# Shaping a nanobody against an acidic helix of a PB1 domain

A site that places carboxylates beside hydrophobic side chains poses a chemical problem: a binder must cover the nonpolar surface without stripping water from charges it cannot pair. The target here, a PB1 domain-containing protein from Noctuidae moths, presents such a site where a glutamate-rich helix lies against a strand.

Target sequence: MPTQLVNQDNHQNDVRVKTVYNGDVMITYINHNINFEEFTQEMVAICRFMPDQVFTMKWVDEEGDPCTISTQLELDEALRLYEINRDSELTVHGVGTAAPQDGAANFHPN

Starting nanobody: DVQLVESGGGLVQPGGSLRLSCAASESSLSSFAKAWYRQGPGEQRELVAVILYAGSTLYADSVKGRFTISRDNAKNMVYLLMSNLRPEDTAVYYCNRVEGEPWGQGTQVTVSS

Backbone model:
Amino acid sequence: MPTQLVNQDNHQNDVRVKTVYNGDVMITYINHNINFEEFTQEMVAICRFMPDQVFTMKWVDEEGDPCTISTQLELDEALRLYEINRDSELTVHGVGTAAPQDGAANFHPN
Amino acid sequence: DVQLVESGGGLVQPGGSLRLSCAASESSLSSFAKAWYRQGPGEQRELVAVILYAGSTLYADSVKGRFTISRDNAKNMVYLLMSNLRPEDTAVYYCNRVEGEPWGQGTQVTVSS
């Protein structure tokens, strides 16, 4: 099917992620095969976590329950359920400790 | 993306422009967010710009509107276009994945009249 595969949409195989942190919401896309380290780097940038800040990430399942993403296995499960349920997006909440996190790493979405 | 090499720095007058380049040695398998950092004389290294996997960008307040981060996936390159440069932009600039190690040699940018 090469003639049907056009790079007009760089997101056709990607997962749409809605990241929520400190009242801010950002929509981004990740590769479905993303590993946990890569996923964490995306979330650190989006949520503006400081290098030494302790944080957790949680996604919200179909029933509204928060589920932790702290390992590759948990990330894989979140992505598997996203695909099986044909969700339009994966909602992820960044949960950090109450540190002065806006000082050194303060930056904004374009 | 295991090793990132910075280039393109130099001496420029205030108001001038430079484009920094960051070459990844290998690996189109990594989808890490990429970032530019800078460290001025006697200062701590600070985050300047980030480009995320799907192309969204984030900027420090001090450079927003003047600097543009971009990426060419076909060449495994990340760029920082710096415009309207000011003396306070003088620093060694580093490219890395977000919160990555180790750091490269960096590329010196000096803005002086």

Residues are numbered sequentially along each chain, not by an antibody scheme. All structures and effects on binding are computed, and none is measured.

Initially, the binder's CDR1 sets F32 against target E37, E38 and Q41. CDR2 spans the helix and strand, with L52 on target E42 and I46, and L58 on target M26, A45 and F107. In CDR3, R97 forms a salt bridge with target E37.

## Step 1: Y53V

Predicted affinity rises with Y53V, which becomes the current lead. This CDR2 position gives up the tyrosine's hydrogen bond to target D14 and its packing against D14, Y29, I30 and N31, but keeps a backbone hydrogen bond to target E42. The binder shifts: its L52 and S56 reach target T28 and its L58 reaches target I46, while its S31 loses a hydrogen bond to target E38. The smaller side chain may let the loop settle more closely.

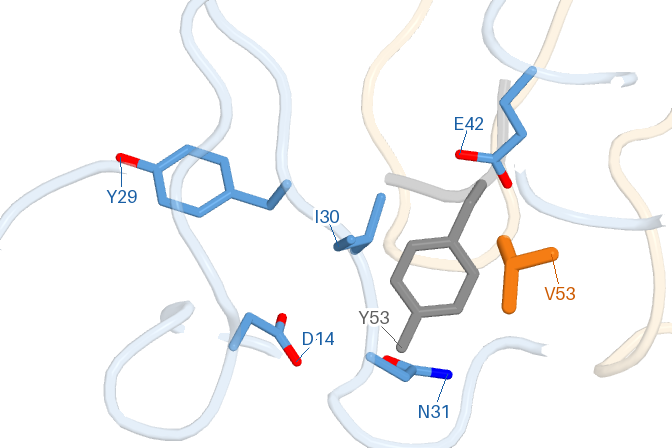
Y53V beside target D14, Y29, I30, N31 and E42, with the old side chain gray, the new one orange and target residues blue. Here and below, any dashes link polar atoms that lie close in one sampled model; some don't hold up in repeat predictions, and the text doesn't count them.

## Step 2: R97H/V98N

R97H/V98N ranks far below the current lead, and the model cannot place it reliably. Histidine, shorter and mostly neutral, is unlikely to preserve the salt bridge to target E37. Asparagine puts a polar amide where valine lies against target Q41 and A45. Either mutation could be responsible.

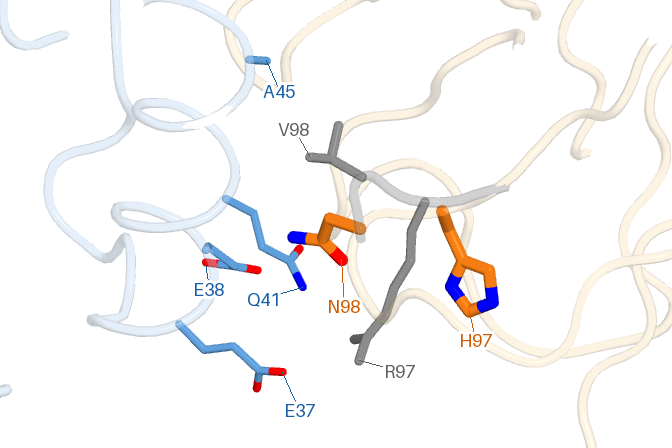
R97H/V98N laid onto the earlier design's pose, near target E37, E38, Q41 and A45.

## Step 3: G55I/Y59E

The CDR2 pair G55I/Y59E is predicted to be strongly deleterious, leaving no dependable binding mode. In the current lead, G55 has no persistent target contact and Y59 makes a backbone hydrogen bond to target R48. These contacts explain little, although isoleucine might strain a turn that suits glycine.

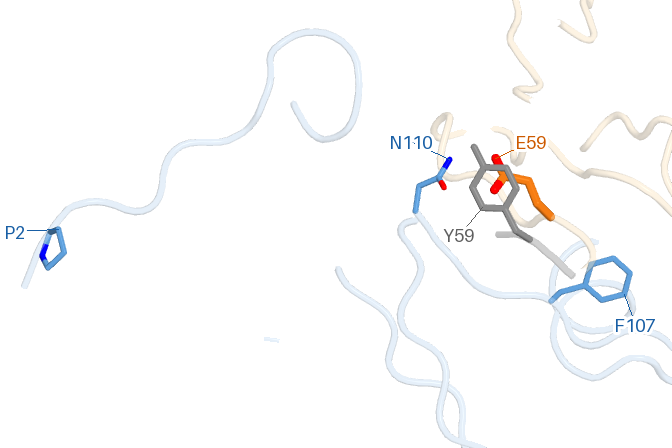
Y59E with target P2, F107 and N110.

## Step 4: L52M/E99L

With L52M/E99L, predicted affinity falls sharply and the binder's placement becomes uncertain. Binder L52 normally fits against target T28, E42 and I46, while E99 in CDR3 rests on target V44. Flexible methionine may fit less snugly, or leucine may suit the second position poorly.

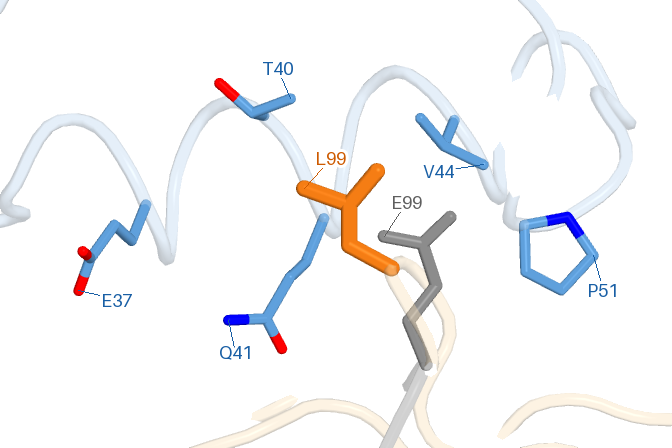
E99L near target Q41, V44 and P51.

## Step 5: S31T/R97G

By the model, S31T/R97G is far less likely to bind, and no convincing complex emerges. Binder S31 only grazes target E38, whereas glycine at 97 deletes the side chain that pairs with target E37. Losing that charge is a plausible cause shared with step 2, though neither step isolates it.

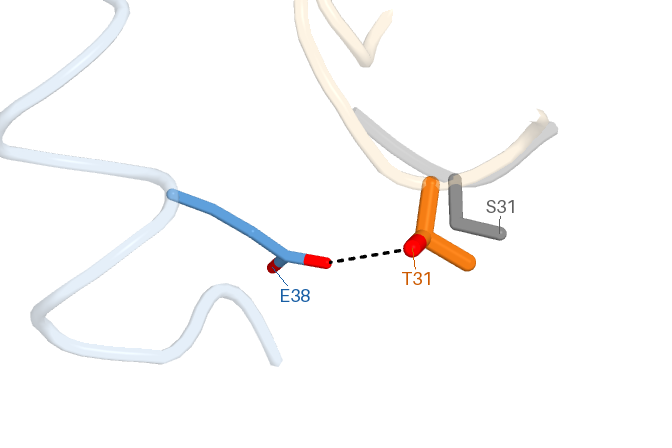
S31T beside target E38.

## Step 6: F32Y/L58M

F32Y/L58M is predicted to bind much more weakly, with no well-defined orientation. It adds a hydroxyl to the ring lying on target E37, E38 and Q41, and replaces the branched leucine covering target M26, A45 and I46. Either packing site may be disturbed.

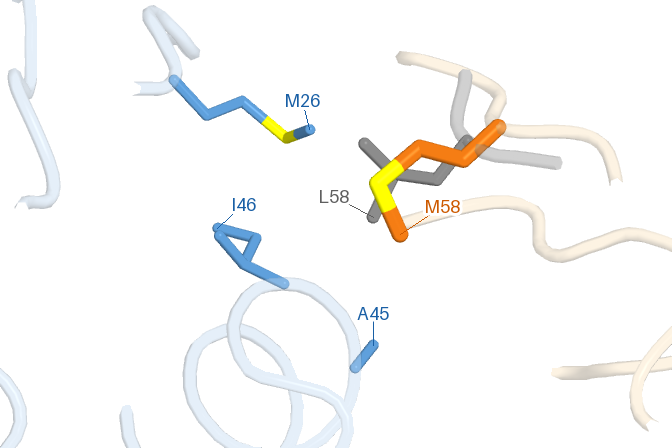
L58M with target M26, A45 and I46.

## Step 7: L52R/V98T

A large fall in predicted affinity follows L52R/V98T, and the new contacts cannot be trusted. Arginine could in principle pair with target E42, but it must also fit where leucine meets target T28 and I46. Threonine introduces a hydroxyl beside target A45. Both may incur a cost for burying polar groups.

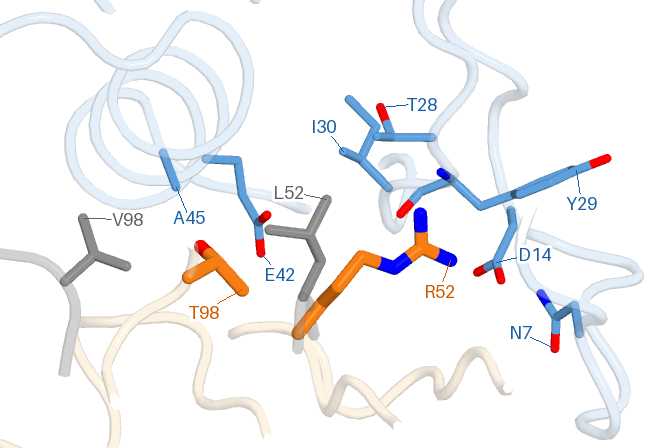
L52R/V98T near target T28, I30, E42 and A45.

## Step 8: F32Y/S56A

F32Y/S56A ranks far lower and yields no reliable docking arrangement. Tyrosine again alters the ring against the target helix, while alanine removes the hydroxyl from a CDR2 residue touching target T28. Their effects cannot be separated.

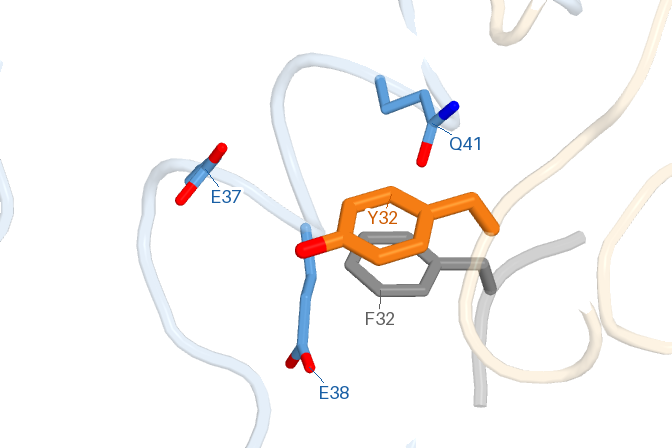
F32Y with target E37, E38 and Q41.

## Step 9: S31R

Alone, S31R is predicted to be deleterious. Arginine turns a marginal contact with target E38 into packing and a salt bridge, but the binder shifts and its F32 loses contact with target E37 and Q41. The ion pair apparently fails to repay the lost aromatic packing.

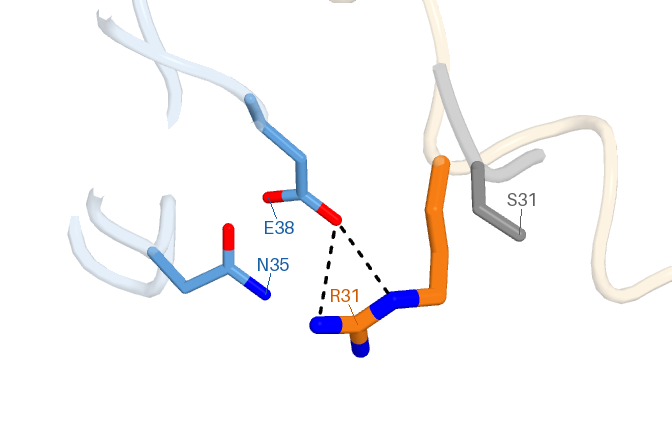
S31R near target N35 and E38.

## Step 10: V98Y/E99D

The model finds V98Y/E99D much less likely to bind and settles on no clear interface. Binder V98 lies against target Q41 and A45, with a backbone hydrogen bond to Q41, and tyrosine may be too bulky there. Aspartate also shortens the side chain that reaches target V44.

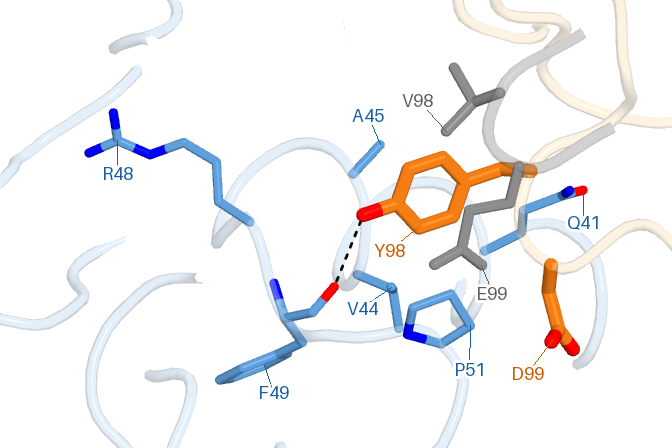
V98Y/E99D near target Q41, V44, A45 and P51.

## Step 11: V53I/L58P

Predicted affinity drops steeply for V53I/L58P, whose position on the target is unresolved. Proline removes the leucine covering target M26, A45 and I46 and may distort the binder's strand. Added bulk at 53, beside target E42, could also contribute.

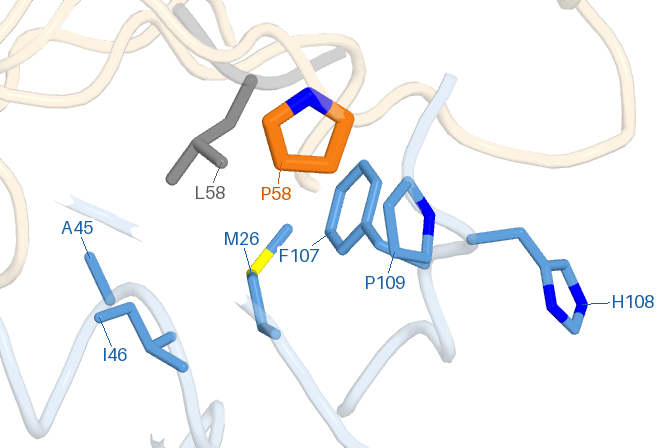
L58P with target M26, A45, I46 and F107.

## Step 12: F32Y/A33F

F32Y/A33F ranks lower than the current lead. Binder Y32 still contacts target E37 and Q41 but loses E38, and F33 finds no lasting partner where alanine brushes target E42. New packing of binder V53 on target E42 does not appear to compensate. Tyrosine at 32 can therefore be accommodated, although every pair containing it ranks lower.

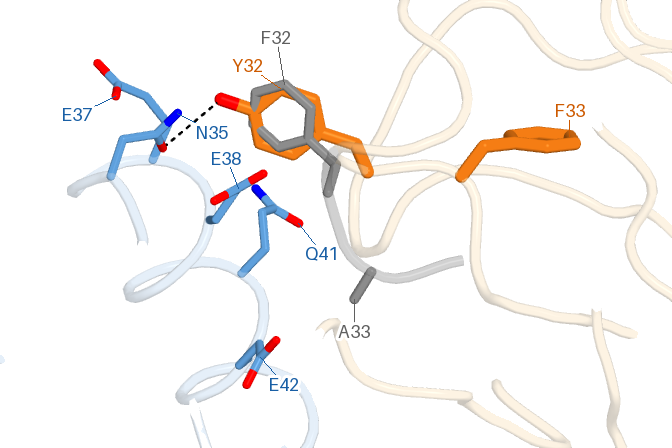
F32Y/A33F with target E37, E38, Q41 and E42.

## Step 13: E99D/G100S

E99D/G100S is predicted to bind more tightly and joins Y53V in the current lead. The binder shifts, its D99 only skims target V44 and P51, and S100, like the glycine before it, has no stable target contact. The contacts do not explain the gain. Tolerance of aspartate here does suggest that V98Y is the greater liability in step 10.

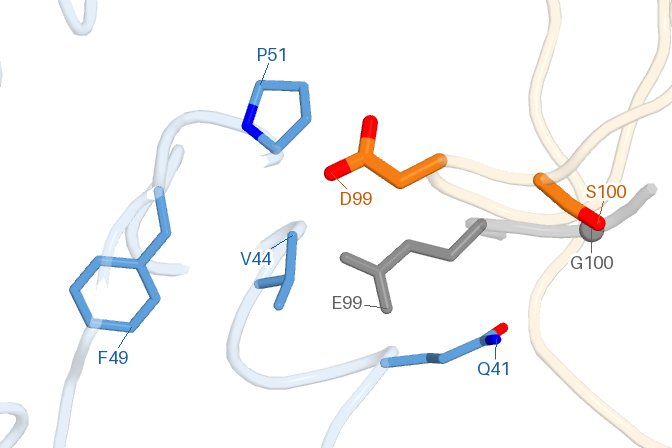
E99D/G100S near target Q41, V44, F49 and P51.

## Step 14: S31R/L58I

S31R/L58I lowers predicted affinity. Isoleucine retains the contacts with target M26, A45 and I46, while arginine finds no consistent partner. As the binder moves, its A54 leaves target I30 and its S56 loses a hydrogen bond to the backbone of target Y29. Either mutation may loosen CDR2 from the strand.

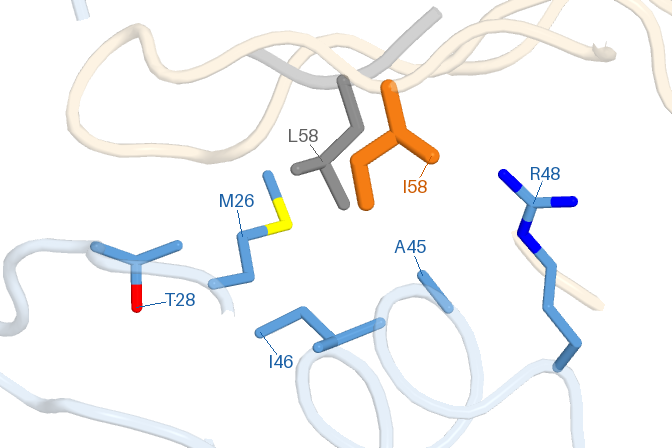
L58I with target M26, T28, A45 and I46.

## Step 15: S56D/Y59N

S56D/Y59N is predicted to be beneficial, and both mutations enter the current lead. Aspartate preserves serine's packing on target T28 and its hydrogen bond to the Y29 backbone, while position 59 loses its backbone bond to target R48. Elsewhere, binder S100 gains a hydrogen bond to target Q41, and binder L52 leaves target I46. A carboxylate may accept the strand's hydrogen bond better than a hydroxyl, but neither mutation is tested alone.

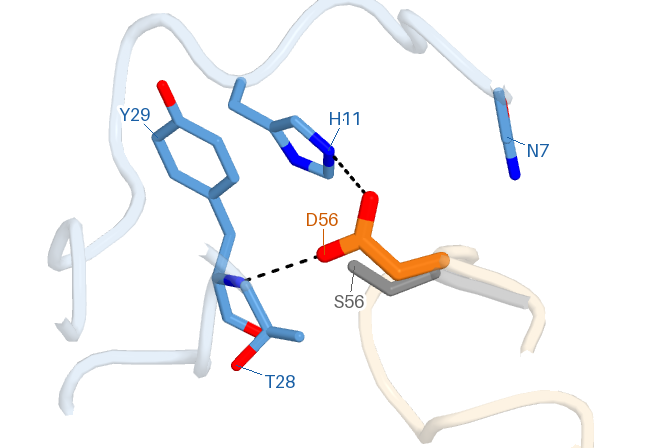
S56D near target N7, H11, T28 and Y29.

## Step 16: S31R

In this background, S31R is predicted to bind far more weakly. Arginine again bridges to target E38, and binder L52 regains target I46. However, binder F32 loses its packing on target E37 and its backbone hydrogen bond to E38, and binder A54 separates from target I30. As in step 9, the salt bridge seems to come at the expense of neighboring contacts.

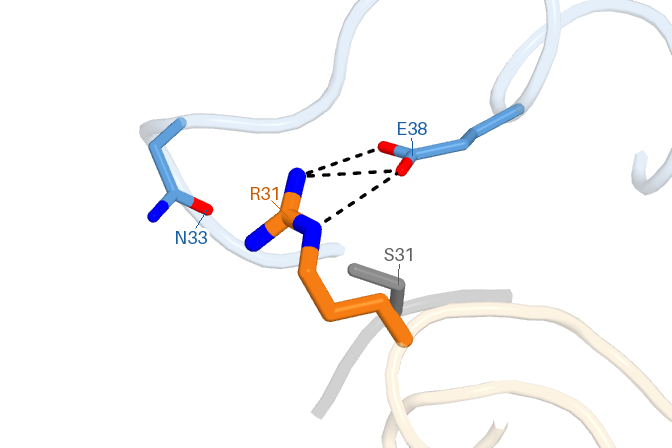
S31R beside target N33 and E38.

## The combined design: Y53V/S56D/Y59N/E99D/G100S

The best design is the one from step 15, which ranks far above the starting nanobody and has a confidently predicted interface.

Final sequence: DVQLVESGGGLVQPGGSLRLSCAASESSLSSFAKAWYRQGPGEQRELVAVILVAGDTLNADSVKGRFTISRDNAKNMVYLLMSNLRPEDTAVYYCNRVDSEPWGQGTQVTVSS

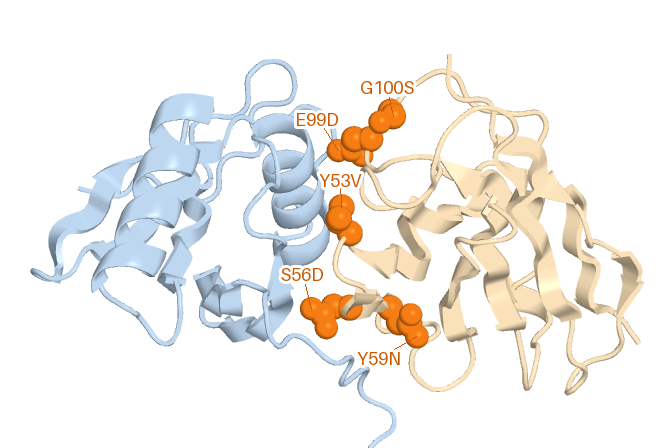
The final complex, with the target pale blue, the binder pale orange and side chains that differ from the start as orange spheres.

Along the target helix, the predictions favor a binder with phenylalanine at 32 against E37 and E38, arginine at 97 paired with E37, and a compact valine at 98 against V44 and A45. Binder D99 and S100 are favored as a pair, with the serine bonding to target Q41.

In CDR2, they favor leucine at 52 on target T28 and E42, valine at 53 on target E42, and leucine at 58 over target M26, A45 and I46. Binder A54 and D56 hold the target strand through packing and a hydrogen bond, with D56 favored alongside N59. Of the retained mutations, only Y53V is supported in isolation.

The clearest thing to avoid is arginine at binder position 31, despite the acid nearby. Paired mutations also argue, less directly, against removing R97, placing tyrosine at 32, adding polarity or bulk at 52 or 98, and introducing proline at 58. Overall, the predictions favor close packing with a well-placed salt bridge over additional positive charge.